A minibinder against the FAD assembly factor SdhE from Spongiibacteraceae

Target sequence: MYTENEIKRIYWGCRRGMLELDLVMVPFFEQRFRQLAERDQQRFVRLLECEDTQLFQWFLGKEQPEDADLAAIVEAINAFSKGTAP

Starting binder, 86 residues: SSPLDRRLARQAKLYRERLIKGGVSDRQLNEWADFAEFFAQNHFPQFVDEIRKIKAVKDSKEKAKLLRDFLLKLIVAFKAREAAEQ

Co-folded model of the target and the binder:
Amino acid sequence: MYTENEIKRIYWGCRRGMLELDLVMVPFFEQRFRQLAERDQQRFVRLLECEDTQLFQWFLGKEQPEDADLAAIVEAINAFSKGTAP
Amino acid sequence: SSPLDRRLARQAKLYRERLIKGGVSDRQLNEWADFAEFFAQNHFPQFVDEIRKIKAVKDSKEKAKLLRDFLLKLIVAFKAREAAEQ
């Protein structure tokens, strides 16, 4: 269970300052993160450690993560984005 | 420091690099000032009054310059603390 301070730290980890990433990561965090199983929450927090250029390629679908845990959470994020995209 | 704390310190570096380059919108500037305040509150409370004064600056160019310099102070302080923890 994450404290309020830890939640804020994760939120700021989502705010990359690149609009393309913020539009993907922030809505997912706000609407889905707290409902994820603990394993998927840990995968999301680990995803935040990755570089912006790598994240961008994964969210565009131009590349896929080699790491299975990162691949799982990227897939969940992309599925969420498809479900909420106009 | 935790992996997430180190990620946030790297984000401070990215925001500073963006401020040096220029072209940052007022919305981004205010978001990044909020980030800097949160980071200071968590890690360097002695700097919180300084960032709050920076956030009160009305001129965007002056605020950006002050925020750029403040982020460097946070980055240097964070690296010094990490070195002491080794």

The site on SdhE combines helical residues (N5, K8, R9, I10, W12, G13, L48, E49 and D52) with loop residues (R15, R16, G17, C50 and E51). The binder meets it mainly through its first two helices. From helix 1, L4 and L8 lie against target R9, I10 and W12, and D5 forms a salt bridge with target R9. From helix 2, F35 and F38 rest on target W12, and E31 pairs with target R15.

All structures and effects on binding here are computed predictions, not measurements. Each variant is compared with the parent, the best design up to that point.

Q11->N, in helix 1, is predicted to boost binding. The glutamine lies against target R16 and hydrogen bonds to its backbone, whereas the asparagine bonds to the backbone of target W12 and R15. The shorter amide probably suits the distance to this stretch of main chain better, although binder D34 no longer rests on target W12. This variant becomes the parent.

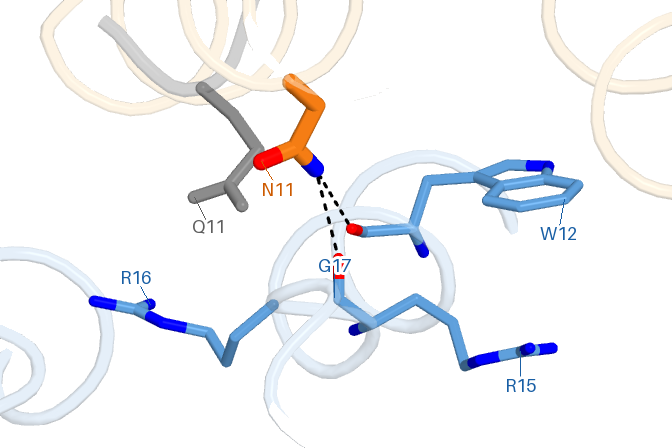
Q11->N beside target W12, R15, R16 and G17, with the old side chain in gray, the new one in orange and target residues in blue. These views use one predicted model apiece and draw its polar contacts as dashes; some don't hold up in repeat predictions, and the text doesn't count them.

L4->F, near the start of helix 1, is predicted to diminish binding sharply. The leucine nestles against target R9 and I10, but with phenylalanine the binder finds no reliable placement, so there are no new contacts to interpret. A rigid ring may be too bulky for this spot.

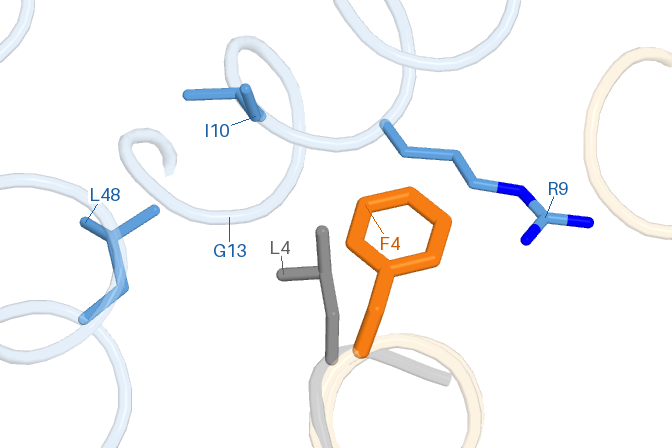
L4->F, laid onto the parent's pose, with target R9, I10, G13 and L48.

For L4->T, the predicted effect is strongly negative. Again the docking is too uncertain to describe. Threonine is shorter, more polar and less suited to a helix, and it probably cannot cover target R9 and I10 as leucine does. The parent keeps L4.

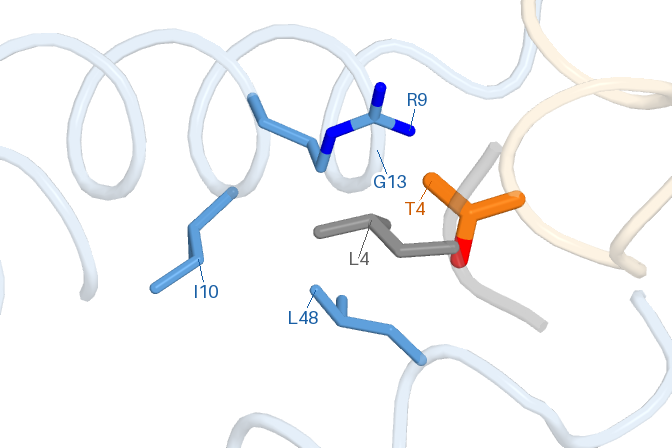
L4->T with target R9, I10, G13 and L48.

V76->E, in helix 4, is predicted to stabilize the complex. Neither side chain makes lasting contact with SdhE. Elsewhere, binder R18 regains a hydrogen bond to the backbone of target G17 that the starting design also has. Any benefit is presumably indirect, and the contacts do not show how it arises. The change is carried forward alongside N11.

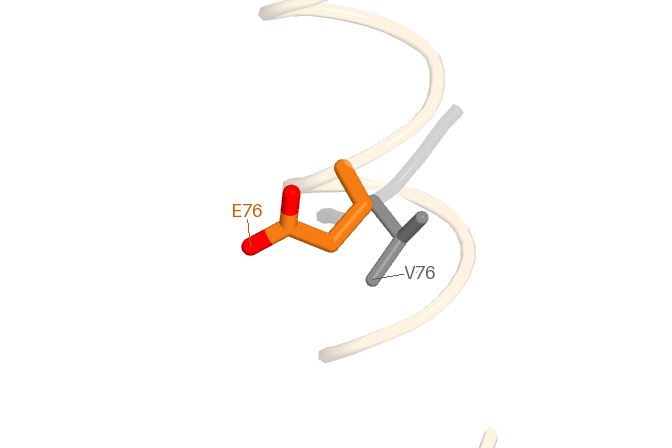
V76->E, with no target residue close enough to be drawn.

N11->Q, which restores the original residue in the new parent, is predicted to destabilize the complex severely. The glutamine bonds to the backbone of target R15 and leans on R16, but the bond to target W12 is gone. Binder R7 also loses a hydrogen bond to the backbone of target C50. With or without E76, the shorter amide appears to fit better, and N11 stays.

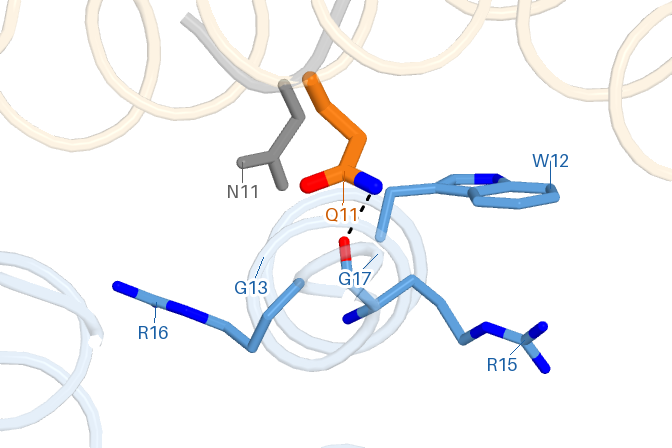
N11->Q with target W12, G13, R15, R16 and G17.

L8->F has a strongly negative predicted effect. Like the leucine, the phenylalanine sits against target R9 and W12, but binder L4, one helical turn away, loses its hold on target R9 and I10. The larger ring may prop the start of helix 1 away from the surface, so keeping the local contacts is not enough. The change is dropped.

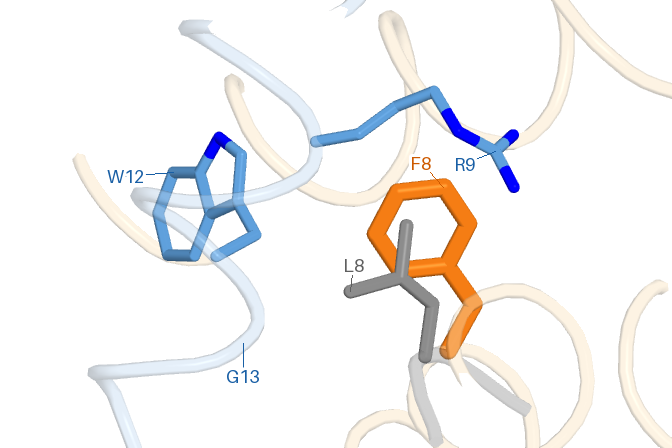
L8->F with target R9, W12 and G13.

F35->W, in helix 2, is predicted to diminish binding. Either ring rests on target W12. With tryptophan, however, binder N11 and Y15 lose their hydrogen bonds to the backbone of target R15, and binder R7 loses its bond to the backbone of target C50. The extra bulk plausibly nudges helix 1 out of position, and F35 is retained.

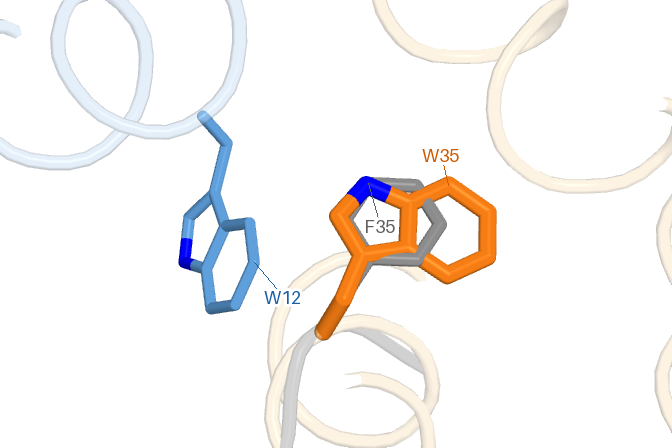
F35->W with target W12.

The predicted effect of N42->Q, further along helix 2, is negative. Both amides hydrogen bond to target N5, so the contacts do not explain the difference. A longer, more flexible side chain might pay more to hold the same bond. The parent keeps N42.

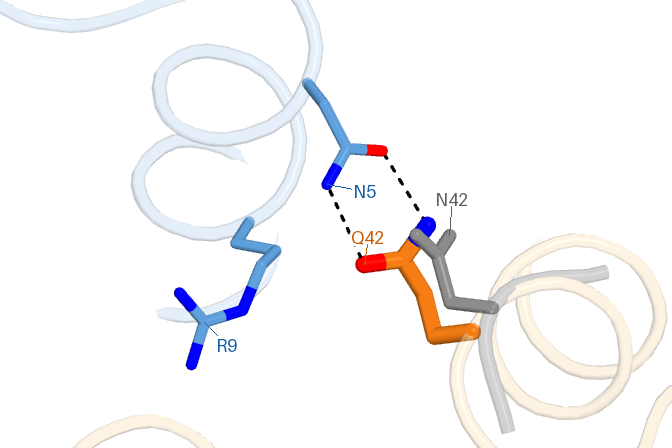
N42->Q with target N5 and R9.

F38->Y is predicted to destabilize the complex greatly. The phenylalanine spans target N5, K8, R9 and W12, while the tyrosine keeps the rest but loses N5. That is a small difference for so large an effect. One possibility is that the added hydroxyl crowds a snug site without finding a hydrogen bond partner. F38 stays.

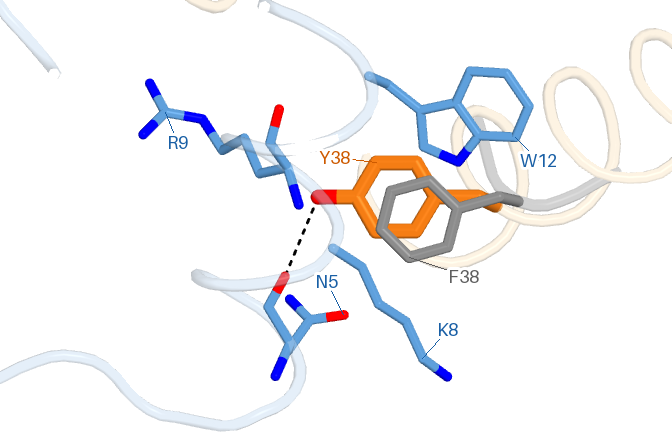
F38->Y with target N5, K8, R9 and W12.

Q28->N, in helix 2, is predicted to leave binding about the same. The glutamine only grazes target R15, and the asparagine has no persistent contact with SdhE. Binder Y15 also loses its hydrogen bond to the backbone of target R15, at no evident cost. Position 28 seems peripheral, and the parent is unchanged.

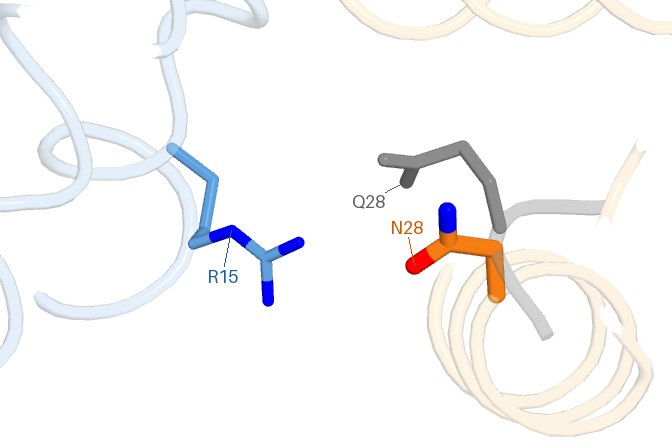
Q28->N with target R15.

Y15->I, in helix 1, is predicted to diminish binding. The tyrosine reaches the backbone of target R15 with a hydrogen bond, whereas the shorter, nonpolar isoleucine makes no lasting target contact. Since the previous variant tolerates losing that bond, the reach and shape of the ring may matter too. The change is not kept.

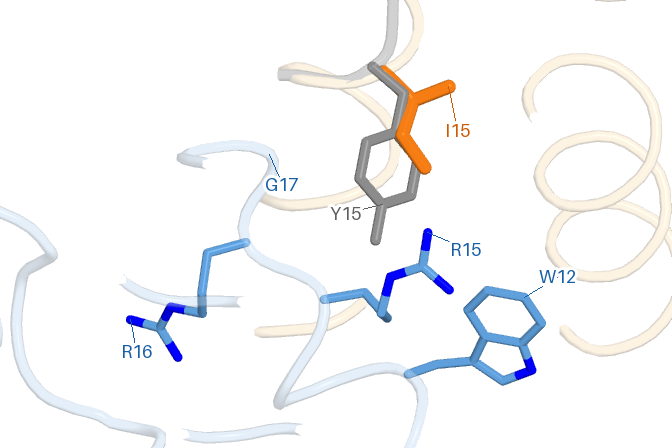
Y15->I with target W12, R15, R16 and G17.

For L14->F, also in helix 1, the predicted effect is roughly neutral. The leucine only brushes target R16 and D52, while the phenylalanine settles against target R16 and G17. There is evidently room for a ring, but added nonpolar contact seems to earn little in these polar surroundings. The parent keeps L14.

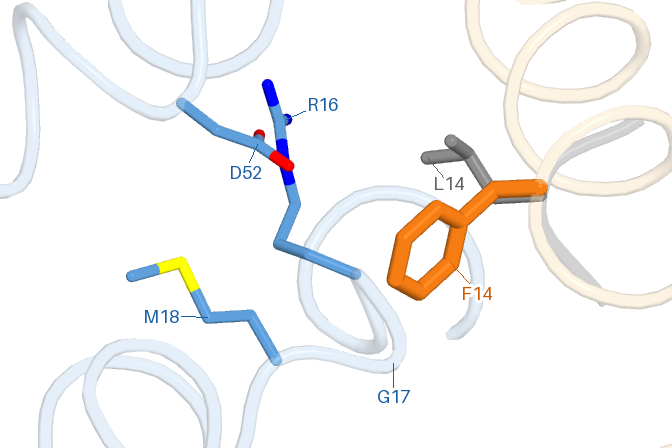
L14->F with target R16, G17, M18 and D52.

Y15->E is predicted to destabilize the complex. A glutamate might be expected to pair with a nearby target arginine, yet it forms no steady contact, and the tyrosine's bond to the backbone of target R15 is lost. A complementary charge in the neighborhood does not guarantee a salt bridge. Y15 stays.

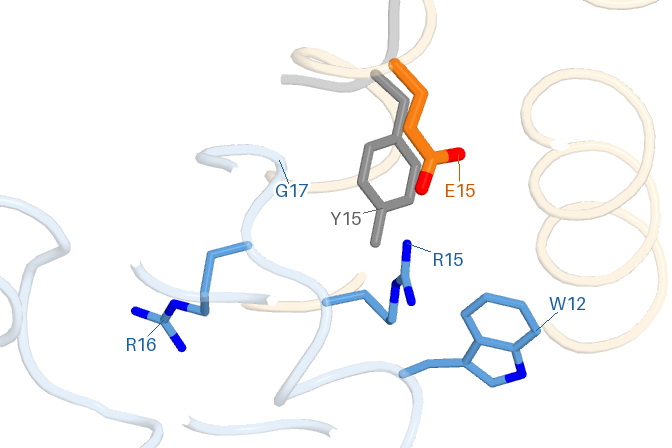
Y15->E with target W12, R15, R16 and G17.

With Y15->K, the predicted effect is negative. The lysine preserves the hydrogen bond to the backbone of target R15, and binder E31 and D34 come to rest on target W12, but binder N11 loses its own bond to the R15 backbone. Nonpolar, acidic and basic replacements all fall short, which suggests that tyrosine's ring offers something beyond a hydrogen bond. It is retained.

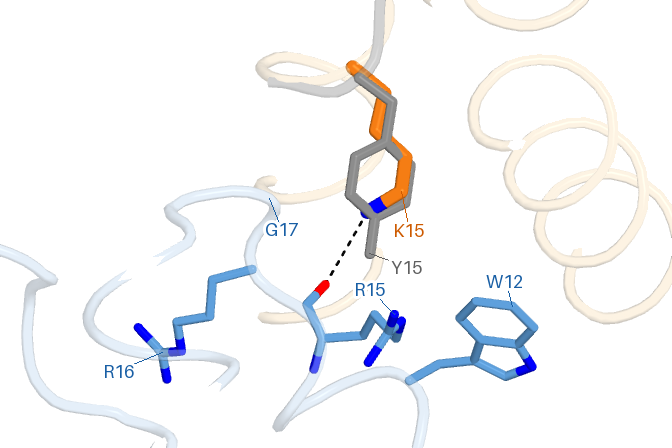
Y15->K with target W12, R15, R16 and G17.

L4->E is predicted to diminish binding drastically. The leucine's packing on target R9 and I10 gives way to a carboxylate close to the like-charged target E49. Binder P3 also comes away from target E49, binder R7 from target R16, and binder L8 from target R9. Repulsion probably adds to the cost here, but the theme shared with phenylalanine and threonine seems to be the loss of leucine's particular nonpolar fit. The change is discarded.

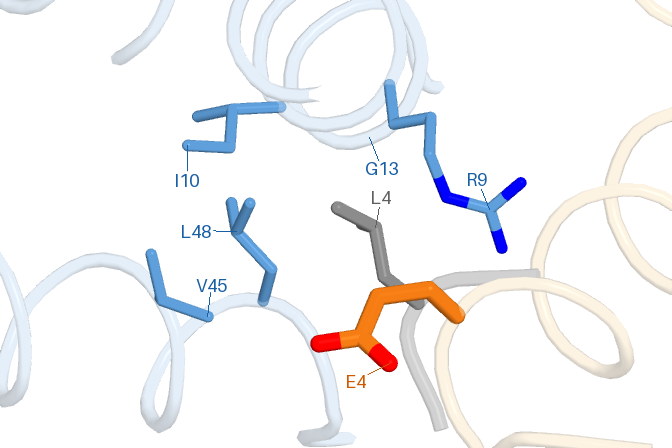
L4->E with target R9, I10, G13, V45 and L48.

L14->K is predicted to boost binding substantially. Where the leucine makes only glancing contact with target R16 and D52, the lysine runs along target G17 and forms a salt bridge with D52. Binder Y15 also gains packing on target G17. Phenylalanine touches G17 too without a predicted gain, so the charge pair is the likeliest source of the improvement. This variant becomes the parent.

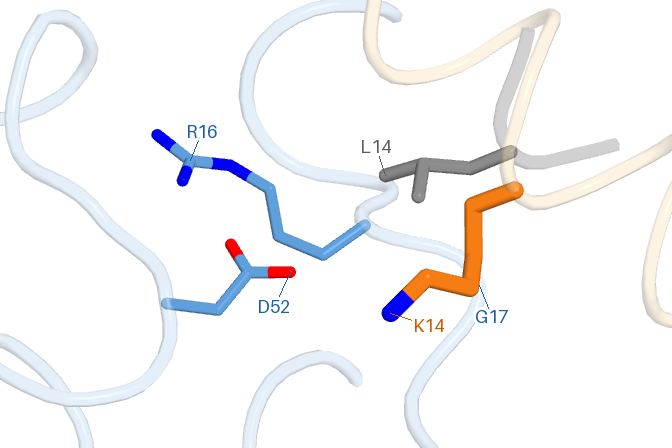
L14->K with target R16, G17 and D52.

E31->D, in helix 2, is predicted to make little difference to binding. Both acids form a salt bridge with target R15, whose long, flexible side chain can probably adjust to the shorter partner. The parent keeps E31.

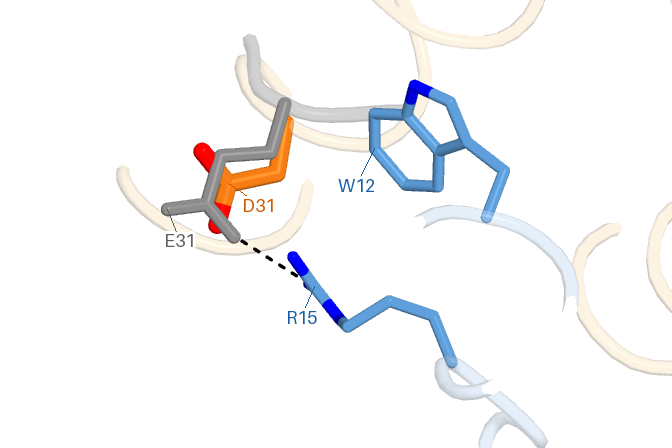
E31->D with target W12 and R15.

The best design overall carries Q11->N + L14->K + V76->E. It is predicted to bind far better than the starting design, and its interface is modelled with confidence.

Final sequence: SSPLDRRLARNAKKYRERLIKGGVSDRQLNEWADFAEFFAQNHFPQFVDEIRKIKAVKDSKEKAKLLRDFLLKLIEAFKAREAAEQ

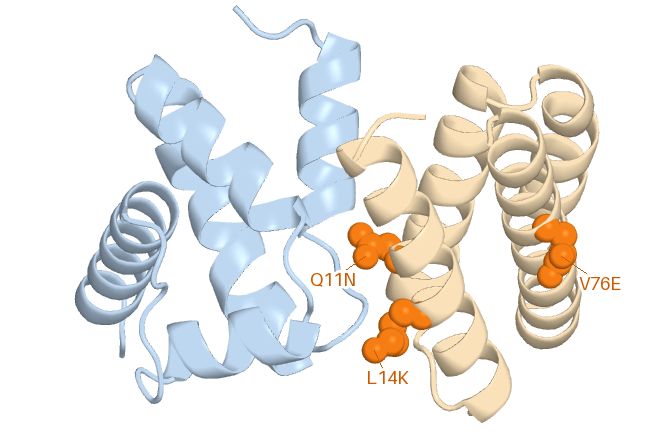
The whole final complex, with the target in pale blue, the binder in pale orange and the side chains that differ from the start as orange spheres.

Against SdhE, the predictions favor a closely fitted nonpolar core: binder L4 on target R9 and I10, binder L8 on target R9 and W12, binder F35 on target W12, and binder F38 across target N5, K8, R9 and W12. Leucine suits the first two positions and phenylalanine the other two. Larger side chains are disfavored throughout this core, even an added hydroxyl at 38, as are threonine and glutamate at 4.

Around the core, the predictions favor polar groups with matched reach and charge. These are asparagine at binder position 11 for the backbone of target W12 and R15, asparagine at 42 for target N5, tyrosine at 15 along target R15 and G17, and lysine at 14 for target D52. Either acid serves at 31 opposite target R15, and glutamate is preferred to valine at 76 for reasons that remain unclear. Binder D5, R7 and R18 also make polar contacts, though none is varied here. The changes to avoid at this polar edge are lengthening the amides at 11 and 42 and giving up the tyrosine at 15.